The target is an EthD domain-containing protein. Its binding site combines a helical surface bearing both nonpolar and charged side chains, a neighbouring loop, and a hydrophobic patch of strands.

Target sequence: MVKFTILLRKRADLSHDEFVTYHKTKHAPLFISLPEVQQHVRRYVQCHSLPIALPGMPPQAYDGITELWFDNEAAMGQVFMSERYLALVRPDEAKFLDMGGCGFLVCSENPVL

Starting antibody Fv: VH: QVQLQESGPGLVKPSETLSLTCTVSGFFSFMFLYHWVRQAPGKGLEWLGVILLGILTNYNTPFTSRLTISVDTSKNQFSLKLSSVTAADTAVYYCARTFDVEIDHWGQGTLVTVSS VL: EIVLTQSPDFQSVTPKEKVTITCRASQSVGTLLHWYQQKPDQSPKLLIKHATTLQSGIPSRFSGSGSGTDFTLTINSLEAEDAATYYCQQSKDYPRTFGQGTKLEIK

Computed backbone of the complex, before any changes:
């Protein structure tokens, strides 16, 4: 089981509410409509930042998080290198994300609680 | 703007490993596909392989046993290693980038000569 | 593997003529067919993406058409700077493949 985590930075010309709405109502339905996603993604969670300032901390660097669970790296390849993902989903990401400002992690999980 | 620049030795001996690096200036992201393409003198373009997310690779069939593409994110670089080279591997090597489906940026190319 | 066959391999052309280059795929690639221009001693440059879409900064005398297996690059009113080799490339399947190239020279 591998977890793919995307640290999301929105386009500068979008408000936070516009970003969240697009991510939830346009991007997510498009992504889950792909046969490769339905076959290989075991769980999909979107996180969106709340308007909460932590005293003494710098401003939040990211606007959200996408979390995707796959059985292995090969399953990730079946989705992210697929024709449908590249032709349909990748152009849609550019509509609401600052692609250069996003961060990425491929993780294993260790449930502690 | 994004610019790609190949670097590495221009001369490699037969049976040795050809090693090239592509430095990406400007906008580097794991979400881009990074390719290697070559062109033998006077010949057409030959796609070698691609890397995505620093770990997902696809290599053209003739190269699957000899080719490794890797990424060094601390340097905004990705690399080509082609083992067991022969004179047939003499070519101009290009690094290239794809955001979604088409190659939208190419490096300047670097000639690698395999000579005994 | 999807084989792309271009026609012609070579053409000598006069400025201001209309030039047509074809690319035939061995199996359908939908619209996932792209055209590149390579001038002597230069790297390739994207001209047309998704069969028909002109890349930003490319002169409007270039156009692309087709879908499935048969594709055409058209240069209306050729200019001397268009002397180059032209390649089609498919992104439907792995491995990615290029056509063999079409070389245009100016008379």
């Amino acid at each position: 089981m591998v977890k793919f985590t995307i640290l999301l930075r929105k386009r500068a010309d979008l408000s936070h509410d516009e970003f969240v709405t697009y991510h939830k109502t346009k991007h997510a339905p498009l992504f889950i409509s792909l046969p490769e996603v339905q076959q290989h993604v075991r769980r999909y969670v979107q996180c969106h930042s709340l308007p909460i300032a932590l005293p003494g901390m710098p401003p939040q660097a990211y606007d959200g998080i996408t979390e995707l669970w796959f059985d292995n790296e090969a399953a990730m390849g079946q989705v992210f290198m697929s024709e449908r993902y590249l032709a349909l989903v990748r152009p849609d990401e550019a509509k609401f994300l600052d692609m250069g400002g996003c961060g990425f992690l491929v993780c294993s999980e260790n449930p502690v609680l | 703007q994004v610019q790609l620049q190949e670097s590495g030795p221009g001369l490699v001996k037969p049976s040795e490993t050809l090693s090239l690096t592509c430095t990406v200036s400007g906008f580097f992201s794991f979400m881009f596909l990074y390719h290697w393409v070559r062109q033998a003198p006077g010949k057409g373009l030959e796609w070698l392989g691609v890397i995505l997310l620093g770990i997902l690779t696809n290599y053209n069939t003739p190269f699957t046993s000899r080719l490794t593409i890797s990424v060094d994110t601390s340097k905004n670089q990705f690399s080509l290693k082609l083992s067991s080279v022969t004179a047939a591997d003499t070519a101009v090597y290009y690094c290239a980038r794809t955001f979604d489906v088409e190659i939208d940026h190419w490096g300047q190319g670097t000639l690698v000569t395999v000579s005994s | 593997e999807i084989v792309l066959t271009q026609s012609p391999d070579f053409q000598s052309v006069t400025p201001k003529e209309k030039v047509t280059i074809t690319c035939r795929a061995s199996q359908s690639v939908g619209t996932l067919l792209h055209w590149y221009q390579q001038k002597p001693d230069q790297s390739p440059k994207l001209l047309i993406k998704h069969a028909t879409t002109l890349q930003s900064g490319i002169p409007s005398r270039f156009s692309g058409s087709g879908s499935g297996t048969d594709f055409t690059l058209t240069i209306n009113s050729l200019e001397a700077e268009d002397a180059a080799t032209y390649y089609c490339q498919q992104s439907k399947d792995y491995p990615r493949t290029f056509g063999q190239g079409t070389k245009l020279e100016i008379k």

Binder residues are marked HC (heavy chain) or LC (light chain) and numbered sequentially along each chain; unmarked residues belong to the target. All structures and mutation effects here come from computational prediction, not measurement. Each variant is made from, and compared with, the incumbent, the best design so far.

## HC Met31Leu

Might the HC Met31Leu variant be expected to bind more poorly? No; binding should be similar, and the incumbent stays. Leucine keeps this CDR-H1 position's backbone hydrogen bond to Arg90, while trading packing against Arg90 and Phe104 for Met99. The exchange appears roughly even.

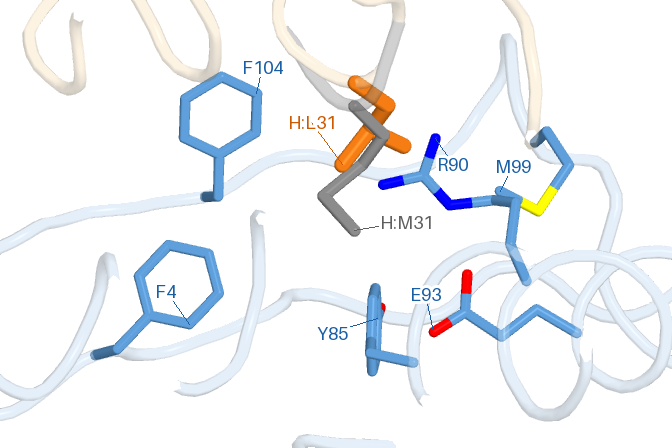
HC Met31Leu, with the old side chain gray, the new one orange, and target residues including Arg90, Met99 and Phe104 blue. These views use one predicted model apiece and draw its polar contacts as dashes; the discussion ignores those that don't recur across predictions.

## LC Tyr94Glu

What does LC Tyr94Glu do to binding? It is predicted to impair it, so tyrosine stays. In CDR-L3, tyrosine rests against Met81 and hydrogen-bonds to its backbone. Glutamate hardly reaches that residue, and its charge probably makes a poor partner for methionine.

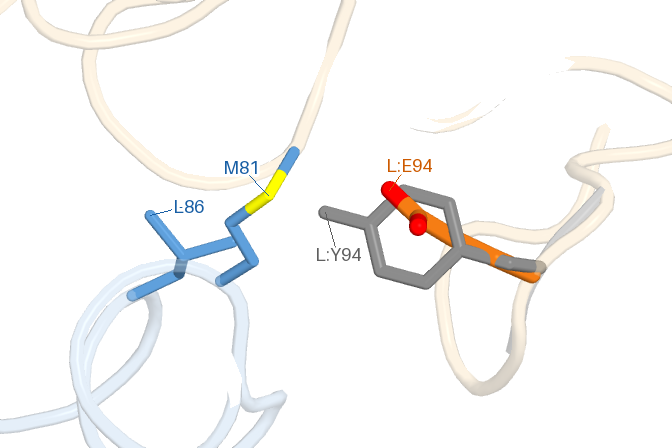
LC Tyr94Glu beside Met81 and Leu86.

## LC Tyr94Trp

Is the LC Tyr94Trp variant worse at binding than the incumbent? No, it is predicted to be better, and takes over. Tryptophan preserves both the packing and the hydrogen bond with Met81. Its broader ring may cover the methionine more fully, though the contacts alone do not explain the gain.

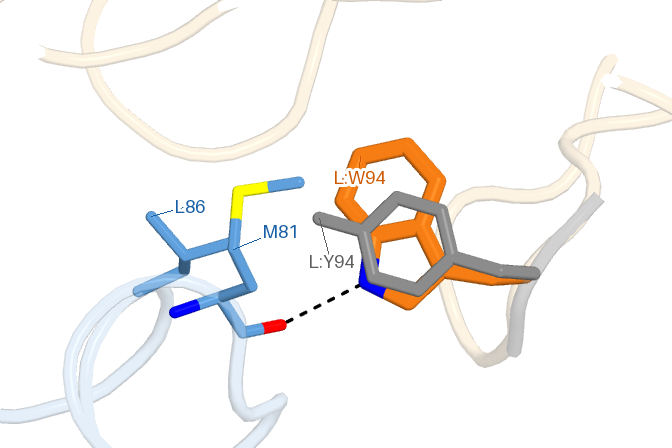
LC Tyr94Trp beside Met81 and Leu86.

## HC Val101Phe

Should we expect HC Val101Phe to boost binding? Yes, a boost is predicted, and the mutation is kept. Valine in CDR-H3 touches Leu86 and Ala87; phenylalanine also reaches Glu83, plausibly covering more of the helical surface.

Elsewhere, HC Ser29 gains a hydrogen bond to the Met99 backbone, HC Ile55 meets Val106, and HC Asp100 meets Leu86. HC Leu33 loses its packing with Leu86, as do HC Leu52 and HC Leu56 with Met81.

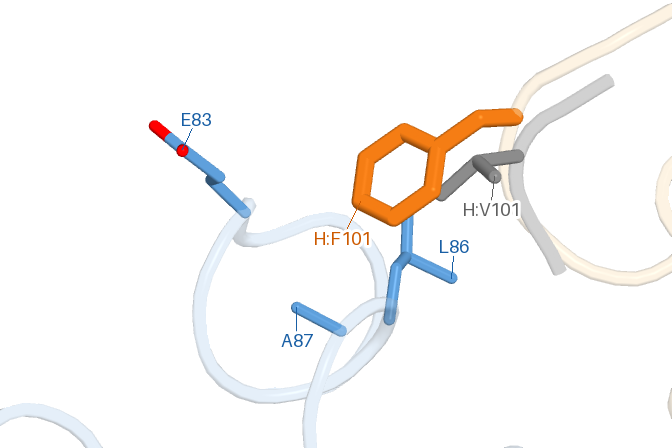
HC Val101Phe with Glu83, Leu86 and Ala87.

## HC Phe99Asp

Does the HC Phe99Asp variant retain, exceed or fall short of the incumbent's binding? It falls short in the prediction and is dropped. This CDR-H3 phenylalanine lies against Arg90 and Met99, its backbone hydrogen-bonded to Arg90. Aspartate only grazes the arginine, despite their opposite charges. HC Phe27 and HC Ser29 also lose Met99, and HC Asp100 loses Leu86, suggesting that the ring supports its surroundings.

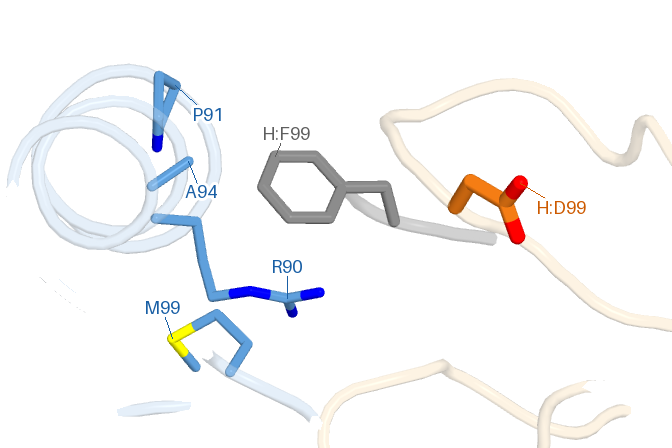
HC Phe99Asp with Arg90, Pro91, Ala94 and Met99.

## HC Phe101Pro

Might HC Phe101Pro be expected to weaken binding? Yes, far poorer binding is expected, so phenylalanine remains. Proline gives up Glu83, Leu86 and Ala87, and the contacts that HC Ser29, HC Ile55 and HC Asp100 gained earlier disappear. It probably lacks the reach and may also distort the loop.

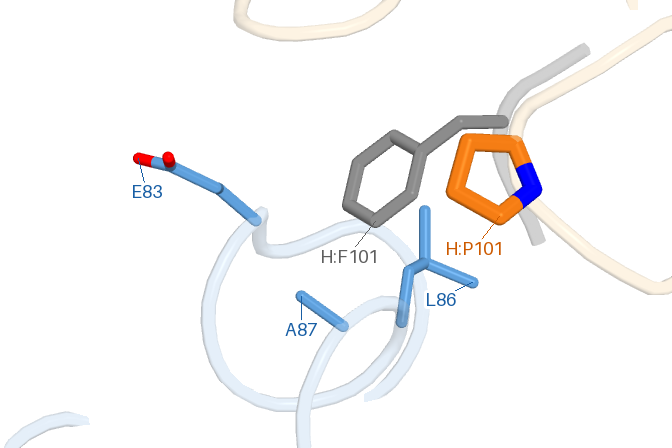
HC Phe101Pro with Glu83, Leu86 and Ala87.

## HC Phe101Trp

How does HC Phe101Trp affect binding? It greatly impairs predicted binding and is discarded. Tryptophan still touches Glu83, Leu86 and Ala87, so the contacts leave the drop unexplained. Perhaps the larger ring fits only with strain.

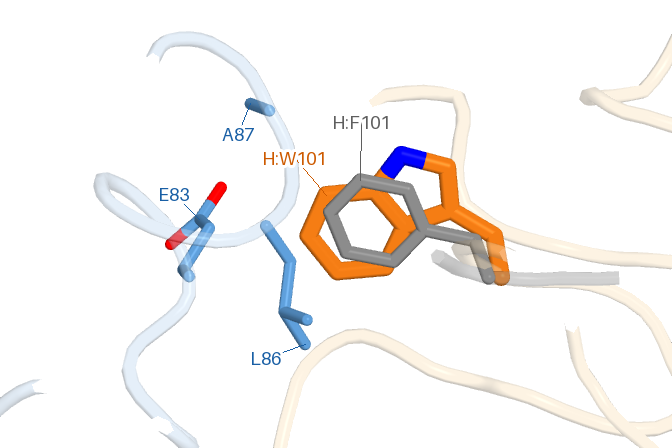
HC Phe101Trp with Glu83, Leu86 and Ala87.

## HC positions 29, 30, 55 and 99

Is a variant combining HC Ser29Trp, HC Phe30Glu, HC Ile55Leu and HC Phe99Tyr worse at binding? Yes, it is computed to be worse, and none is kept.

HC Trp29 exchanges the hydrogen bond to Met99 for packing with Met99 and Phe104. HC Glu30 largely loses Phe104, HC Leu55 keeps Glu73 and Val106, and HC Tyr99 holds Arg90 but loses Met99. HC Phe27 and HC Met31 also lose Met99, and HC Leu53 loses Phe80, although new packing forms at Tyr85, Leu86 and Arg90. Poorer hydrophobic coverage may be responsible, but no single mutation can be blamed.

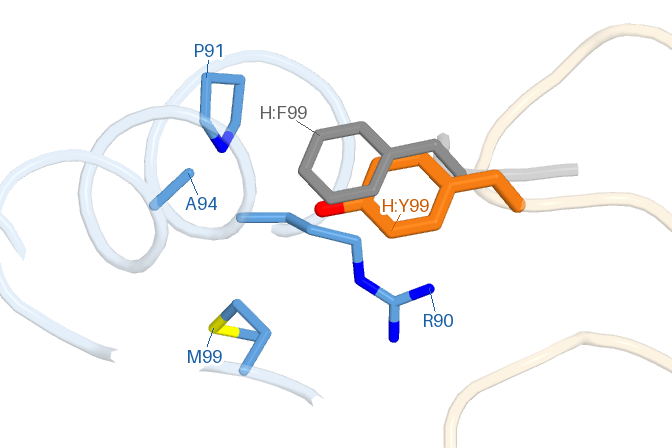
HC Phe99Tyr with Arg90, Pro91, Ala94 and Met99.

## HC Ser29Gly

Should we expect a boost from HC Ser29Gly? No, expect about the same binding; serine stays. Glycine loses the hydrogen bond to the Met99 backbone, and HC Phe27 and HC Phe99 slip off Met99, while HC Leu52 regains Met81. That hydrogen bond seems dispensable.

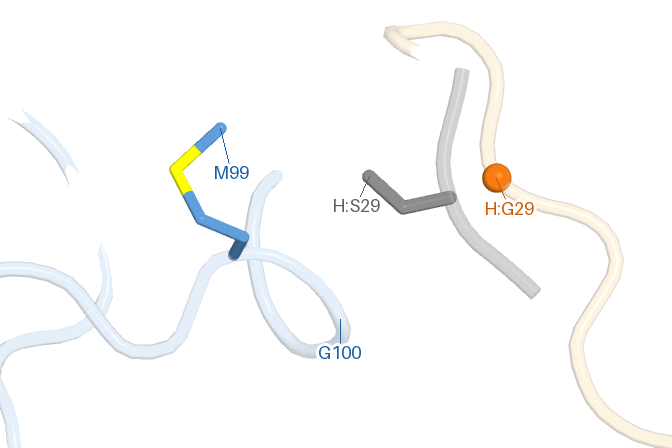
HC Ser29Gly near Met99 and Gly100.

## HC Leu53Phe

Does the HC Leu53Phe variant match, exceed or fall short of the incumbent? It exceeds it in predicted binding and replaces it. Leucine in CDR-H2 contacts Phe4 and Phe80; phenylalanine keeps both and adds Phe104, while HC Leu52 returns to Met81. A ring plausibly fills this aromatic cluster better.

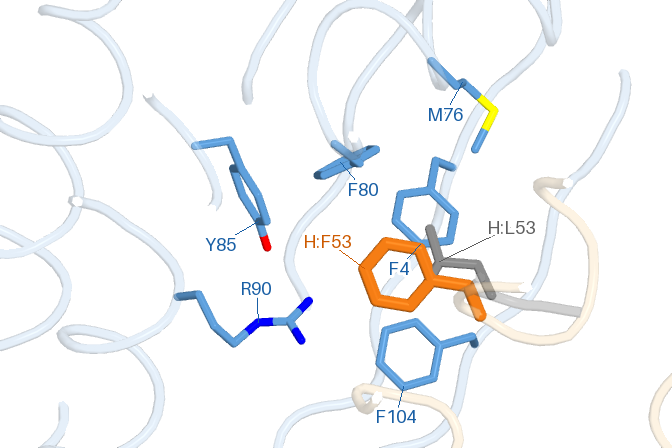
HC Leu53Phe among target residues including Phe4, Phe80, Tyr85 and Phe104.

## HC Phe30Tyr

Might the HC Phe30Tyr variant bind more poorly? No; similar binding is expected, and the incumbent stands. Either ring lies against Phe104, and the added hydroxyl seems to make little difference.

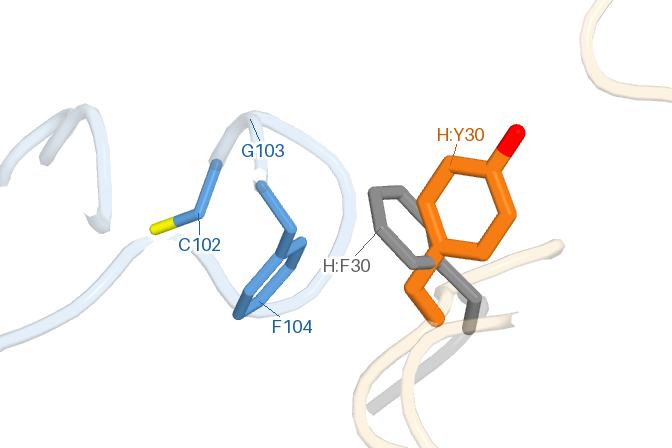
HC Phe30Tyr near Cys102, Gly103 and Phe104.

## LC Arg96Leu

What does LC Arg96Leu do to binding? It is predicted to impair it severely, so arginine stays. Arginine merely brushes Leu86 and leucine makes no lasting contact, which hardly accounts for so large a loss. The arginine may instead help hold the antibody's own loops in place.

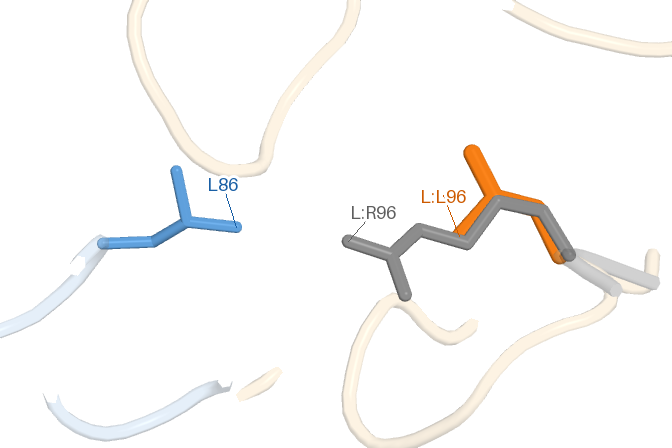
LC Arg96Leu near Leu86.

## HC Phe99Ser

Is the HC Phe99Ser variant worse at binding than the incumbent? Yes, it is modelled as far worse and is set aside. Serine preserves the backbone hydrogen bond to Arg90 but loses the packing against Arg90, Pro91 and Met99, and HC Asp100 loses Leu86. As with aspartate, the missing ring is the likely cause.

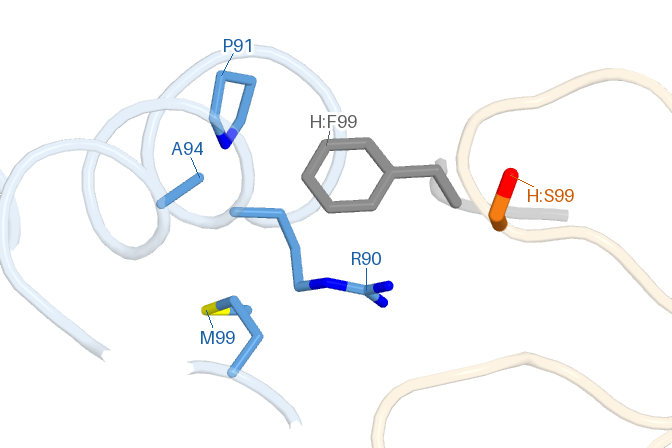
HC Phe99Ser with Arg90, Pro91, Ala94 and Met99.

## HC positions 27, 28, 30 and 57

Should we expect HC Phe27Pro, HC Phe28Arg, HC Phe30Asp and HC Thr57Ile together to boost binding? No, expect a decline; none carries forward. HC Pro27 loses phenylalanine's packing with Met99 and Gly100, and HC Asp30 now sets a charge against Phe104. Like their predecessors, HC Arg28 only skims Gly100 and HC Ile57 only skims Met81. Removing aromatic surface from CDR-H1 may hurt, but the effects cannot be separated.

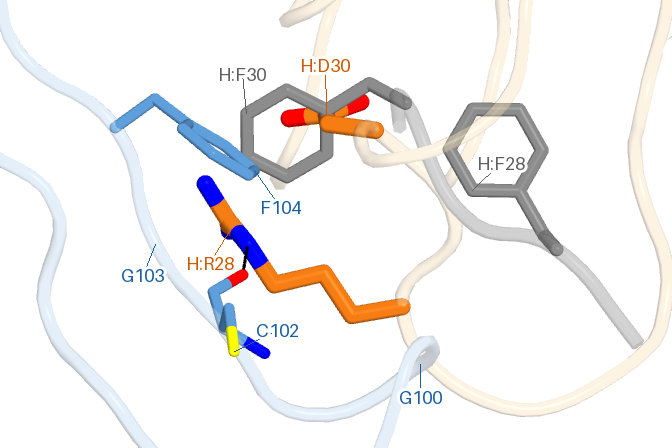
HC Phe30Asp and HC Phe28Arg near Gly100, Cys102, Gly103 and Phe104.

## HC positions 30, 33 and 100 with LC position 32

Does combining HC Phe30Leu, HC Leu33Asn, HC Asp100Thr and LC Leu32Ser retain, exceed or fall short of the incumbent's binding? It is predicted to exceed it, and all four are kept.

HC Asn33 hydrogen-bonds to Arg90, which leucine only grazed. HC Thr100 keeps Leu86 and adds Arg90 and Pro91. HC Leu30 maintains contact with Phe104, while LC Ser32 mostly withdraws from Glu83. Elsewhere, HC Phe53 gains Tyr85, HC Ile55 gains Phe104, and HC Asn58 gains Met81. A closer fit around Arg90 is a plausible reason, though the credit belongs to the group.

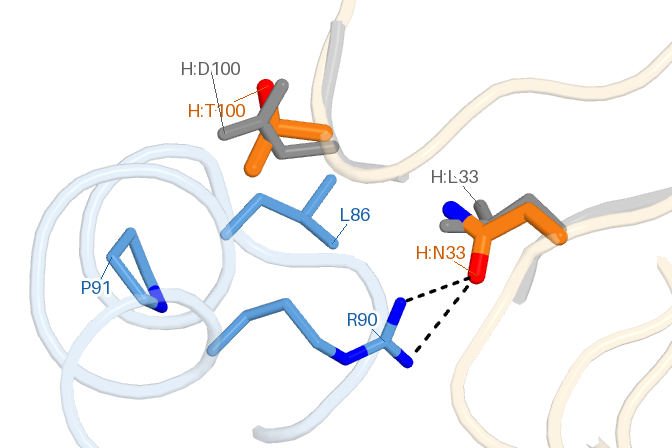
HC Asp100Thr and HC Leu33Asn with Leu86, Arg90 and Pro91.

## The resulting design

This last variant is the best overall, with a confidently modelled interface and far better predicted binding than the start. It carries HC Phe30Leu, HC Leu33Asn, HC Leu53Phe, HC Asp100Thr, HC Val101Phe, LC Leu32Ser and LC Tyr94Trp.

Final sequence: VH: QVQLQESGPGLVKPSETLSLTCTVSGFFSLMFNYHWVRQAPGKGLEWLGVILFGILTNYNTPFTSRLTISVDTSKNQFSLKLSSVTAADTAVYYCARTFTFEIDHWGQGTLVTVSS VL: EIVLTQSPDFQSVTPKEKVTITCRASQSVGTSLHWYQQKPDQSPKLLIKHATTLQSGIPSRFSGSGSGTDFTLTINSLEAEDAATYYCQQSKDWPRTFGQGTKLEIK

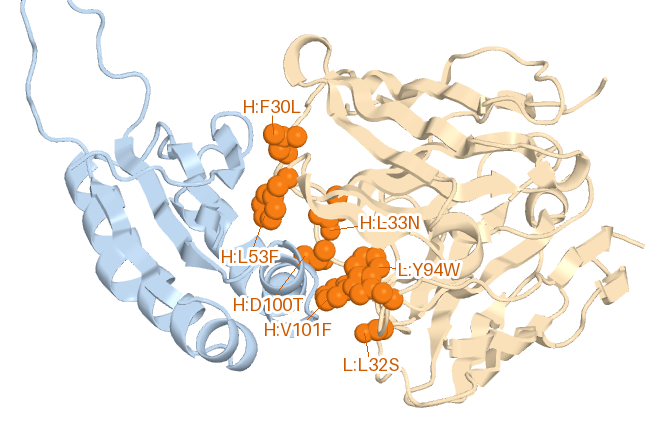
The final complex, with the target pale blue, the binder pale orange, and side chains that differ from the start as orange spheres.

What, then, does this target want from a binder? The predictions favor well-fitted aromatic side chains: HC Phe53 among Phe4, Phe80 and Phe104; HC Phe99 against Arg90, Pro91 and Met99; HC Phe101 across Glu83, Leu86 and Ala87; and LC Trp94, which both covers Met81 and hydrogen-bonds to its backbone. They also favor keeping LC Arg96, despite its scant contact. Neutral polar residues around Arg90, HC Asn33 and HC Thr100, are supported only as part of a group.

There is latitude for glycine at HC 29, tyrosine at HC 30 and leucine at HC 31. The predictions argue against small polar or acidic residues at HC 99, glutamate at LC 94, proline or tryptophan at HC 101 and, less certainly, stripping hydrophobic side chains from CDR-H1.